# Mutating a nanobody against a DksA/TraR zinc finger protein

The target is a zinc finger DksA/TraR C4-type domain-containing protein from Burkholderiales.

Target sequence: MRSLLRHRLDDLERRLLDMSQTIDVLLRESAGDSASGWTARDSVPRSRTVETALSEVRTALARFEDGSYGLCGTCGAPIEPERLASRPQVLRCRFCEQQG

Starting nanobody, numbered sequentially along the chain: QVQLQESGGGLVQPGGSLRLSCAASGRISSSYNGSWFRQAPGKEREFVAVASRSGGRTFYADSVQGRFTVSRDDAKNTVYLQMNSLKPEDTAVYYCAIQEYVGGLPRILYWGQGTQVTVSS

Predicted starting complex, target first:
């Protein structure tokens, strides 16, 4: 189970990084289209959601190294097994996530 | 620099009780989670219980729910595990683990050396 979850996290990290790099490339290509030198910042805005998701995945991966993967980042209790099975990058248990 | 010493293990008959203690020698953050893990021969170490600093909550593995109680005495930097209605499948080395918050996240920073619990008739 743990090695499967680690593999899924590695794959998710790779996909999120590819998305982030694609956004960066599109921003650079749009900036090159301007004759006046303005940026294409309005055409392909950077997604904060991708950056947040990548941070969560990287945090989860780092916790495999110290043996704390699967522990809620707020209270230290085990995260519900069904939550980890569906979203291996989740860092908080249901109760702590509901409280903010 | 923090050392954890478990005590209270031993041989007990099925249905019996034991109380494990985990005393920390050294400085621990004022905000910590105290937890217990166990490892039976030929098996991976598994979670047993945690006394969380956040909200004062306790959590247990399904296999011990209702039989084990984790608690802490912050004045003594000691974590306890009361084990009632013991079964042969509870036989394992029990480890104390202290979680401290690093970068806003709890991480296991200290492990005890372990104490043997044997449940046998």
């Amino acid at each position: 189970m743990r090695s499967l979850l680690r593999h899924r996290l590695d794959d998710l990290e790779r996909r999120l990084l590819d998305m982030s790099q694609t956004i960066d490339v599109l921003l650079r290509e749009s900036a090159g289209d301007s004759a006046s030198g303005w940026t294409a910042r309005d055409s392909v805005p950077r997604s904060r959601t991708v950056e947040t998701a990548l941070s969560e995945v990287r945090t989860a991966l780092a916790r495999f190294e110290d043996g704390s993967y699967g522990l809620c980042g707020t209270c230290g209790a085990p995260i519900e097994p069904e939550r980890l099975a569906s979203r291996p990058q989740v860092l908080r248990c249901r109760f702590c996530e509901q409280q903010g | 620099q923090v050392q954890l010493q478990e005590s209270g293990g031993g041989l007990v008959q099925p249905g019996g009780s034991l109380r494990l203690s985990c005393a920390a020698s050294g400085r621990i953050s004022s905000s910590y989670n105290g937890s217990w893990f166990r490892q039976a021969p030929g098996k991976e170490r598994e979670f047993v219980a945690v006394a969380s600093r956040s909200g004062g909550r306790t959590f247990y593995a399904d296999s011990v729910q209702g039989r084990f109680t984790v608690s802490r005495d912050d004045a003594k930097n000691t974590v306890y595990l009361q084990m009632n209605s013991l079964k042969p499948e509870d036989t394992a080395v029990y480890y104390c683990a202290i979680q401290e918050y690093v970068g806003g996240l709890p991480r296991i920073l200290y492990w005890g050396q372990g104490t043997q619990v044997t449940v046998s008739s």

All structures and outcomes here are computed predictions, not measurements, and real binding may differ.

## The binder's CDR loops

The first mutant changes the binder's R to M at position 57, G to A at position 104 and I to R at position 108. In the starting design, our baseline, R57 rests on target F95, G104 grazes target G73 and I108 lies against target L71. On the matter of these mutations, predicted binding suffers, and the baseline stays. No reliable pose emerges. A charge beside the nonpolar L71 may be unwelcome, but the three effects cannot be separated.

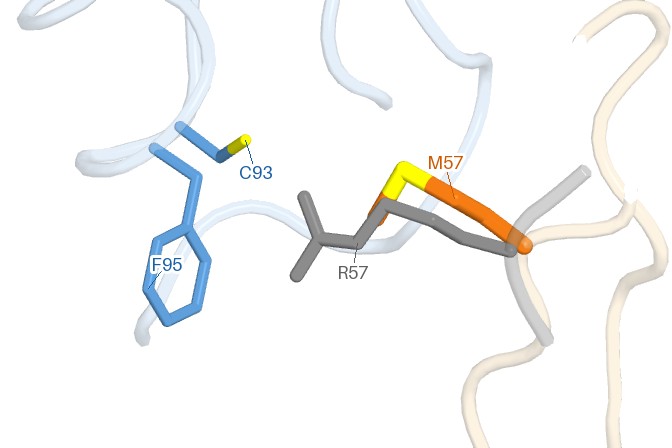
R to M at position 57, overlaid on the baseline pose near target C93 and F95, with the old side chain gray, the new one orange and target residues blue. Throughout, dashed lines are the polar contacts of just the one model drawn; the text counts only contacts that most of the models share.

Next is N to D at position 33 in CDR1, where N33 hydrogen bonds to the backbone of target C75. This mutation seems to diminish predicted affinity greatly and is dropped. The binder's placement becomes uncertain. Aspartate has nearly the same shape as asparagine but lacks its side-chain donor, which the target backbone may need.

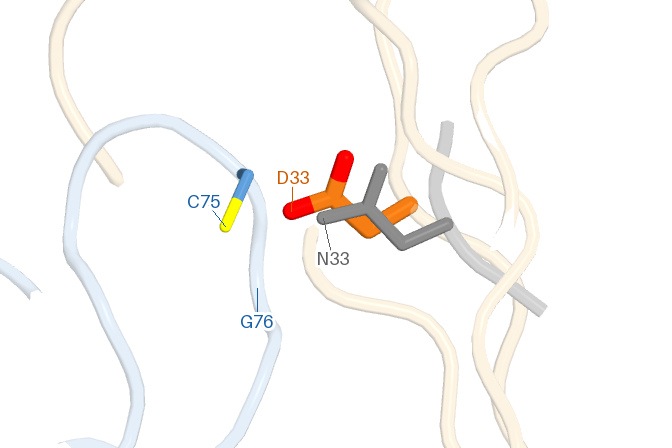
N to D at position 33, with target C75 and G76.

In CDR3, L to I at position 105 alters a residue that sits against target G73. The computed binding call is essentially no change, so leucine stays. The pose shifts, however, and I105 has no lasting contact. Binder N33 and Q99 lose their hydrogen bonds to target C75 and G76, and binder R107 loses its salt bridge to target D66. N33 instead bonds to the target's T74 backbone and packs against C75 and G76, which may compensate.

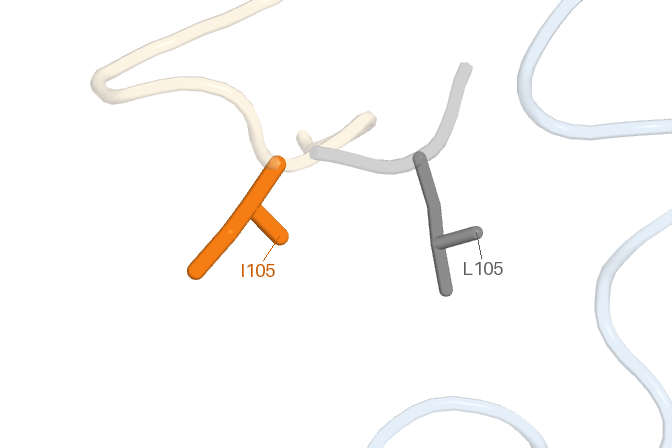
L to I at position 105, with the old binder overlaid on the new pose.

## Around target C75, G76 and A77

V to D at position 50 replaces a CDR2 side chain that leans on target A77. Within the binder, this change decreases modelled affinity, and it is set aside. No dependable pose is found. Burying a carboxylate against alanine probably costs hydration without supplying a partner for the charge.

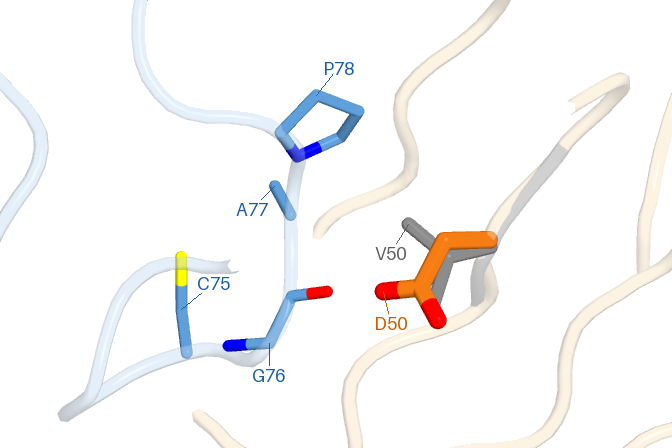
V to D at position 50, overlaid on the baseline pose beside target C75, G76, A77 and P78.

The next mutant combines N to M at position 33, Q to Y at position 99 and I to K at position 108. N33 and Q99 bond to the target backbone at C75 and G76, while I108 touches target L71. Carrying these mutations, the binder is predicted to be severely impaired relative to the baseline, which stands. It cannot be placed with confidence. Losing both amides and charging a nonpolar contact could each contribute.

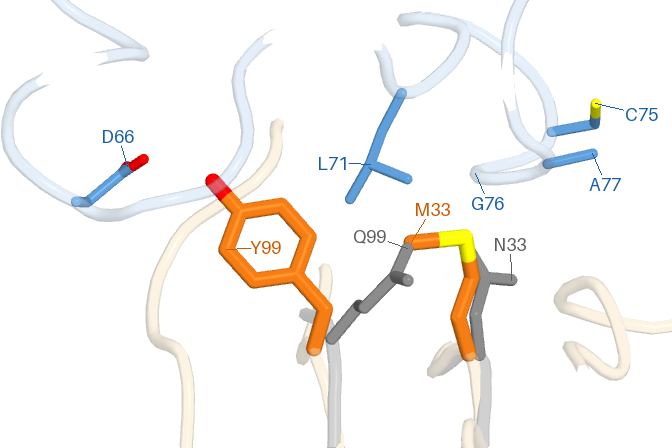
Q to Y at position 99 and N to M at position 33, overlaid on the baseline pose with target D66, L71, C75, G76 and A77.

S to M at position 52 replaces a serine that nestles against target C75 and bonds to its backbone. Under this mutation, expected affinity goes down, so serine stays. The pose is unresolved, but methionine may be too long here, and it has no hydroxyl to offer.

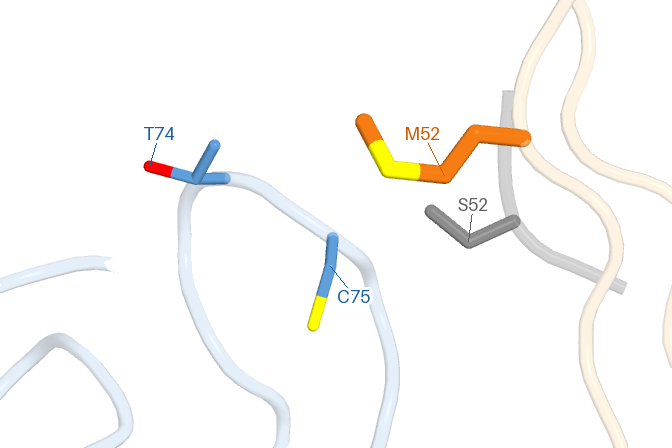
S to M at position 52, with target T74 and C75.

## CDR3 beside target R63 and G73

Now take S to I at position 54, V to Y at position 102 and P to I at position 106. S54 touches target C75, and V102 has no steady partner. P106 rests on target G73 and bonds through its backbone to target R63. On the matter of this trio, predicted binding improves greatly, and the mutant becomes the baseline.

I54 only brushes target T74, and Y102 remains without a partner. I106 keeps proline's contacts and adds a backbone-to-backbone hydrogen bond with target G73. Unlike proline, isoleucine has a backbone NH to donate. That is a plausible source of the gain, although none of the three mutations is tested alone.

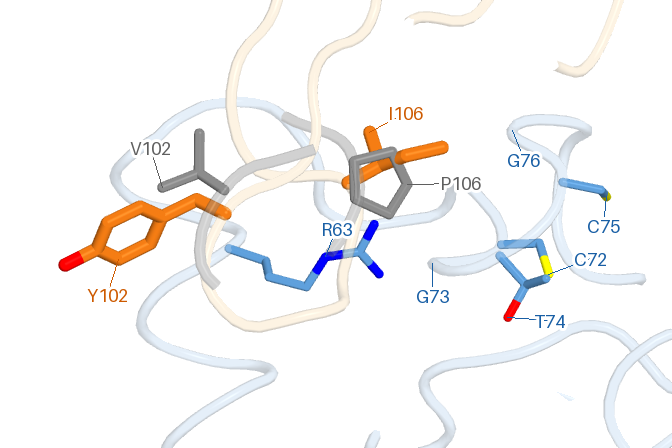
P to I at position 106 and V to Y at position 102, with target R63 and C72 through G76.

On this baseline come L to I at position 105, I to L at position 106 and R to Y at position 107. L105 and I106 meet target G73, with I106 also bonding to target R63. R107 pairs with target D66 while lying against the like-charged R63. The combination seems to diminish computed affinity sharply and is discarded.

I105 now bonds through its backbone to target R63 and touches target G73, L91 and R92. Y107 bonds to target R63 and S68, but L106 disengages. Binder N33, Q99 and V50 lose their respective contacts with target C75, G76 and A77, and the new interactions apparently cannot make up the difference.

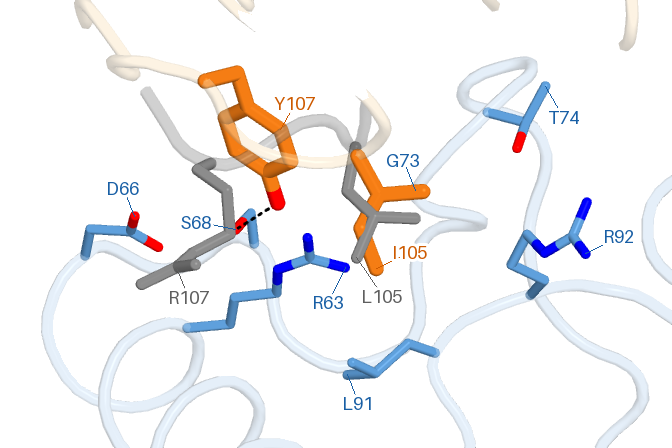
R to Y at position 107 and L to I at position 105, with the old binder overlaid on the new pose near target R63, D66, S68, G73, L91 and R92.

L to I at position 105 is then tried alone, again replacing the leucine against target G73. The predicted binding call is a large loss, and the baseline holds. The pose moves, I105 finds no stable partner, and the same N33, Q99 and V50 contacts disappear, though binder R53 gains a bond to the target's T74 backbone. Branching next to the backbone may disturb the loop's fit. This mutation is neutral in the starting design, perhaps because that pose has less to lose.

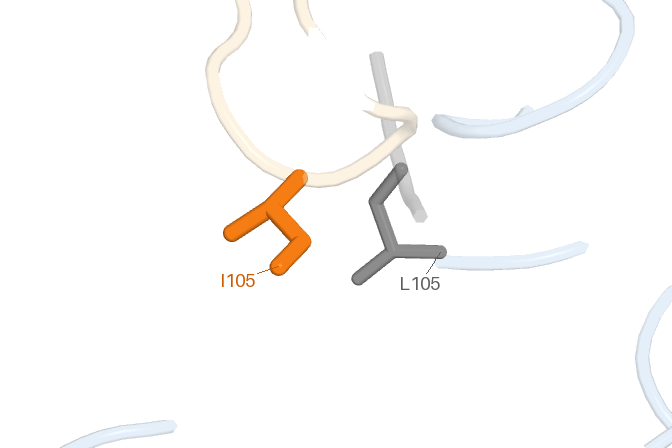
L to I at position 105, with the old binder superimposed on the new pose.

## CDR1 and the flanks of CDR3

N to P at position 33 replaces the amide bonded to the backbone of target C75. Within the binder, this change steeply decreases predicted affinity and is not kept. P33 only skims target C75 and G76. Binder I106 gains contact with C75, while binder Y101 leaves target T74. Like aspartate, proline cannot donate a hydrogen bond, again suggesting that the amide matters.

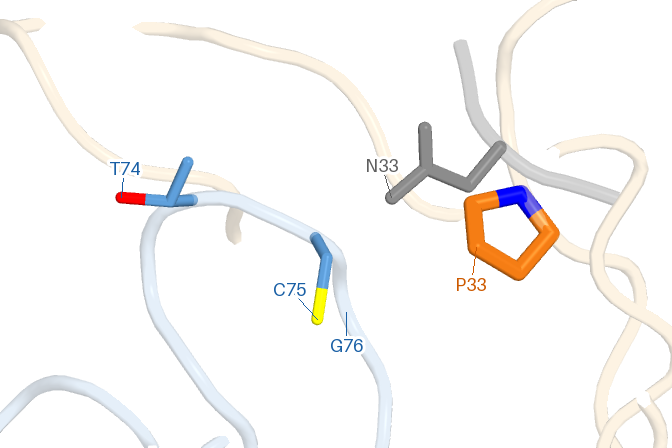
N to P at position 33, with target T74, C75 and G76.

L to A at position 109 shortens a side chain resting on target S68. Carrying it, the binder is improved in modelled binding and becomes the new baseline. A109 has no persistent target contact, and binder Y101 no longer packs against target T74. The contacts do not explain this gain.

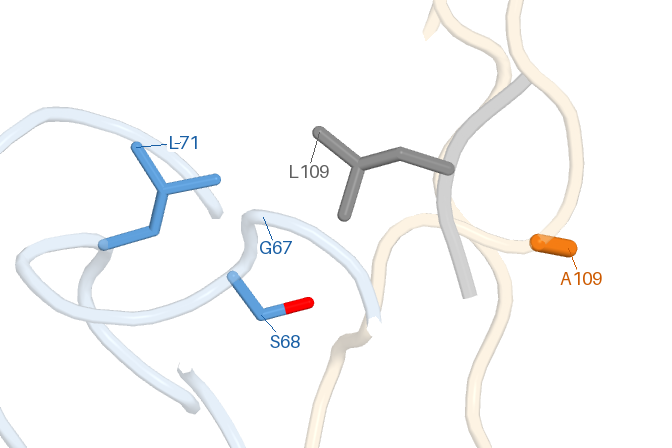
L to A at position 109, with target G67, S68 and L71.

Y to F at position 101 removes the hydroxyl from a residue that now has no regular partner. Under this mutation, predicted affinity holds roughly steady, and tyrosine is retained. F101 is likewise unengaged, so the hydroxyl appears dispensable in this baseline.

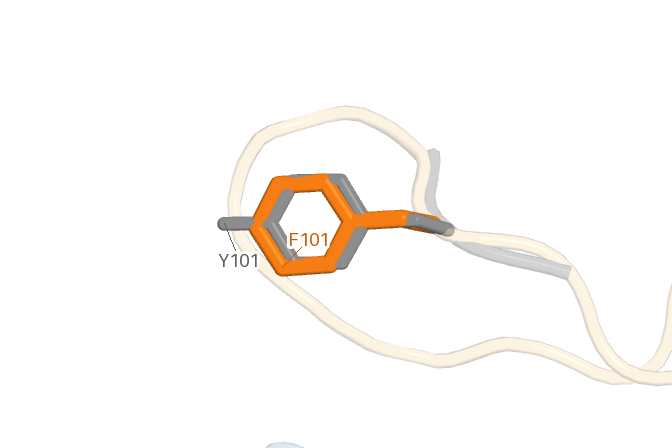
Y to F at position 101.

## Along the target from R63 to A77

Another mutant joins F to Y at position 59, I to N at position 106 and I to T at position 108. F59 touches target A77, and I106 makes backbone bonds to target R63 and G73. I108 lies on target L71, with its backbone bonded to target S68. On the matter of these mutations, computed binding suffers heavily, and none is kept.

Y59 touches target C75 as well as A77, but N106 and T108 lose hold, and the bonds from binder N33 and Q99 to target C75 and G76 break. More polar side chains may fail to seat CDR3, though no single mutation can be blamed.

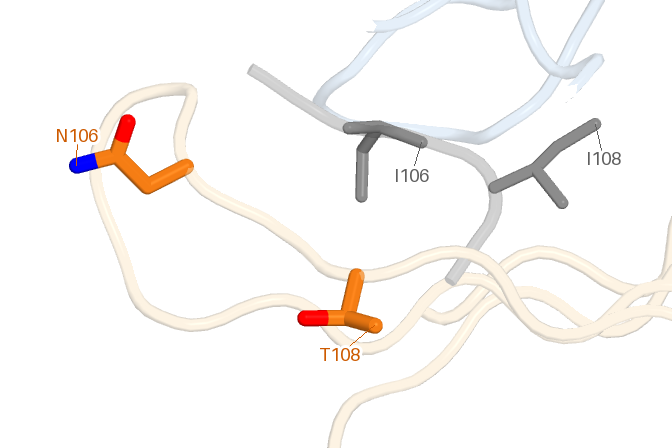
I to N at position 106 and I to T at position 108, with the old binder overlaid on the new pose.

I to L at position 106, by itself, reshapes the residue that rests on target G73 and bonds to it and to target R63. This seems to leave predicted affinity about intact, and isoleucine stays. L106 preserves those contacts and also reaches target C75. Both bonds use the binder's backbone, which probably explains why either isomer serves.

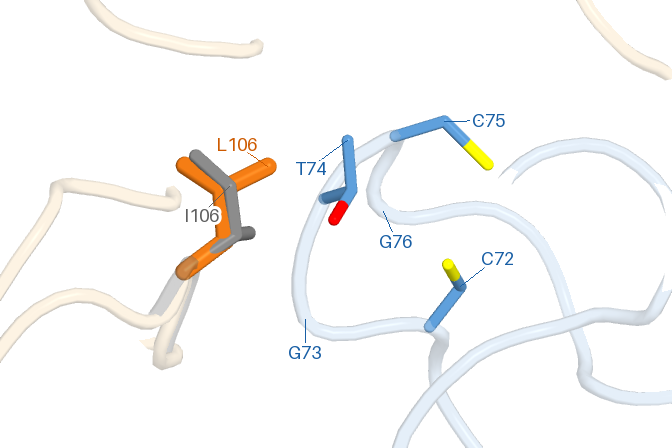
I to L at position 106, with target C72 through G76.

Next come N to S at position 33, L to Q at position 105 and R to I at position 107. The old residues supply, respectively, a hydrogen bond to target C75, packing against target G73 and the salt bridge to target D66. The modelled binding call is a large loss, leaving the baseline in place. No convincing pose forms, possibly because three different interactions are disturbed at once.

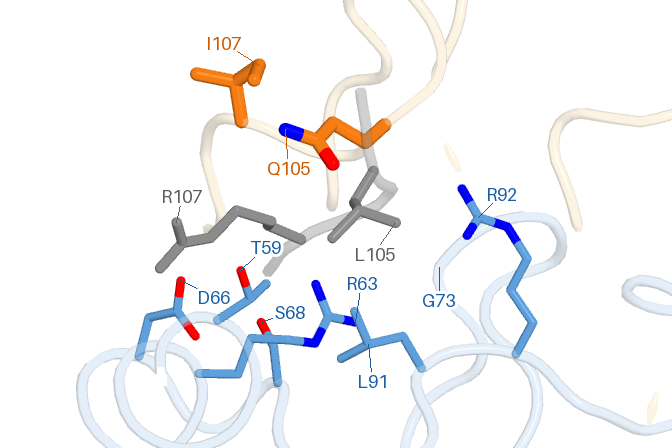
R to I at position 107 and L to Q at position 105, overlaid on the baseline pose near target T59, R63, D66, S68, G73, L91 and R92.

Consider F to Y at position 59, Q to A at position 99 and L to I at position 105. F59 meets target A77, Q99 touches and bonds to target G76, and L105 meets target G73. Within the binder, these changes greatly decrease expected affinity and are dropped. The pose is uncertain. Isoleucine at 105 is costly alone on the previous baseline, and removing the Q99 amide may add to that.

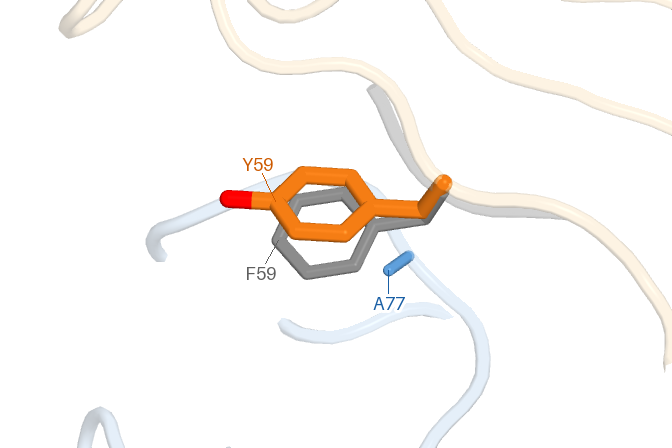
F to Y at position 59, overlaid on the baseline pose beside target A77.

I to F at position 108 enlarges the residue that covers target L71 and bonds through its backbone to target S68. Carrying phenylalanine, the binder is predicted to be strongly impaired, so isoleucine remains. F108 merely grazes target D66. Binder N33 and Q99 lose their hydrogen bonds to the target backbone, although binder N33 and V50 gain some packing nearby. The ring is probably too bulky to fit against L71.

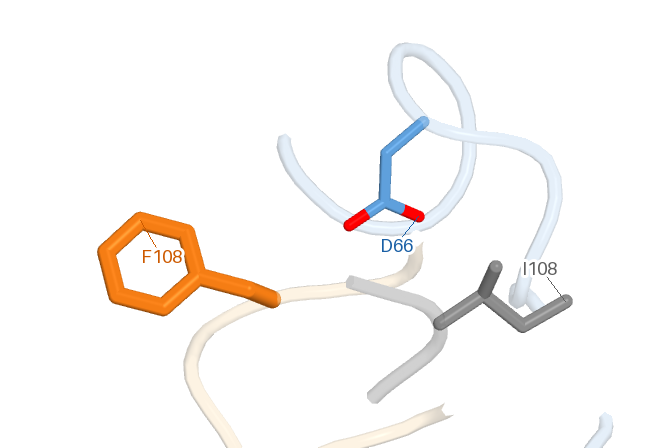
I to F at position 108, with the old binder overlaid on the new pose near target D66.

V to A at position 50 comes with G to F at position 104 and L to F at position 105. V50 contacts target A77, G104 has no fixed partner, and L105 contacts target G73. Under these mutations, predicted affinity goes far down, and the baseline stands. No trustworthy pose results. The rings may crowd CDR3, and alanine may fall short of A77.

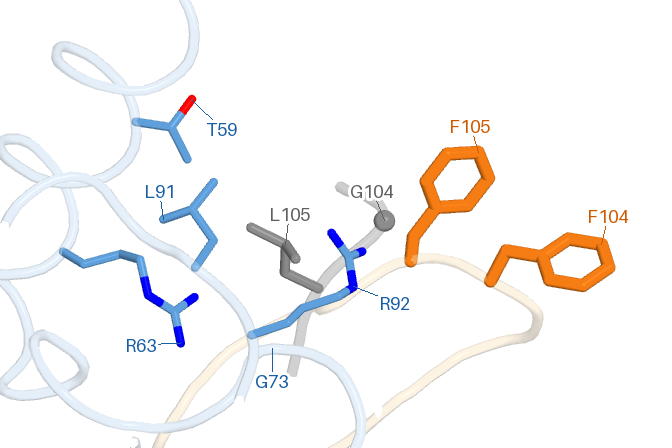
L to F at position 105 and G to F at position 104, overlaid on the baseline pose with target T59, R63, G73, L91 and R92.

## The whole interface

The best design carries S to I at position 54, V to Y at position 102, P to I at position 106 and L to A at position 109. It is predicted to bind far better than the start, with moderate confidence in the modelled interface.

Final sequence: QVQLQESGGGLVQPGGSLRLSCAASGRISSSYNGSWFRQAPGKEREFVAVASRIGGRTFYADSVQGRFTVSRDDAKNTVYLQMNSLKPEDTAVYYCAIQEYYGGLIRIAYWGQGTQVTVSS

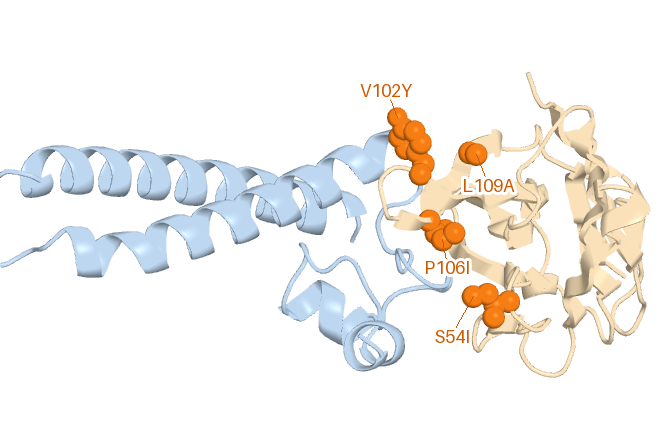
The final complex, with the target pale blue, the binder pale orange and side chains that differ from the start as orange spheres.

The predictions favor a binder that hydrogen bonds to the backbone of the target's G73 to G76 loop. That means amides at binder positions 33 and 99, and isoleucine or leucine at 106, whose backbone can engage target G73 and R63. Around these bonds, the favored design places nonpolar side chains: binder L105 on target G73, binder I108 and framework F37 on target L71, binder V50 and F59 on target A77, and framework F47 on target P78. Target D66 takes a salt bridge from binder R107 and a hydrogen bond to its backbone from binder W111. Alanine is preferred to leucine at binder position 109, for reasons that remain unclear.

Single mutants of the binder argue against aspartate or proline at 33, aspartate at 50, methionine at 52, phenylalanine at 108 and, in the improved background, isoleucine at 105. Charged or polar replacements at 105, 106 and 108 are also disfavored in the predictions, though that evidence comes only from combined mutations.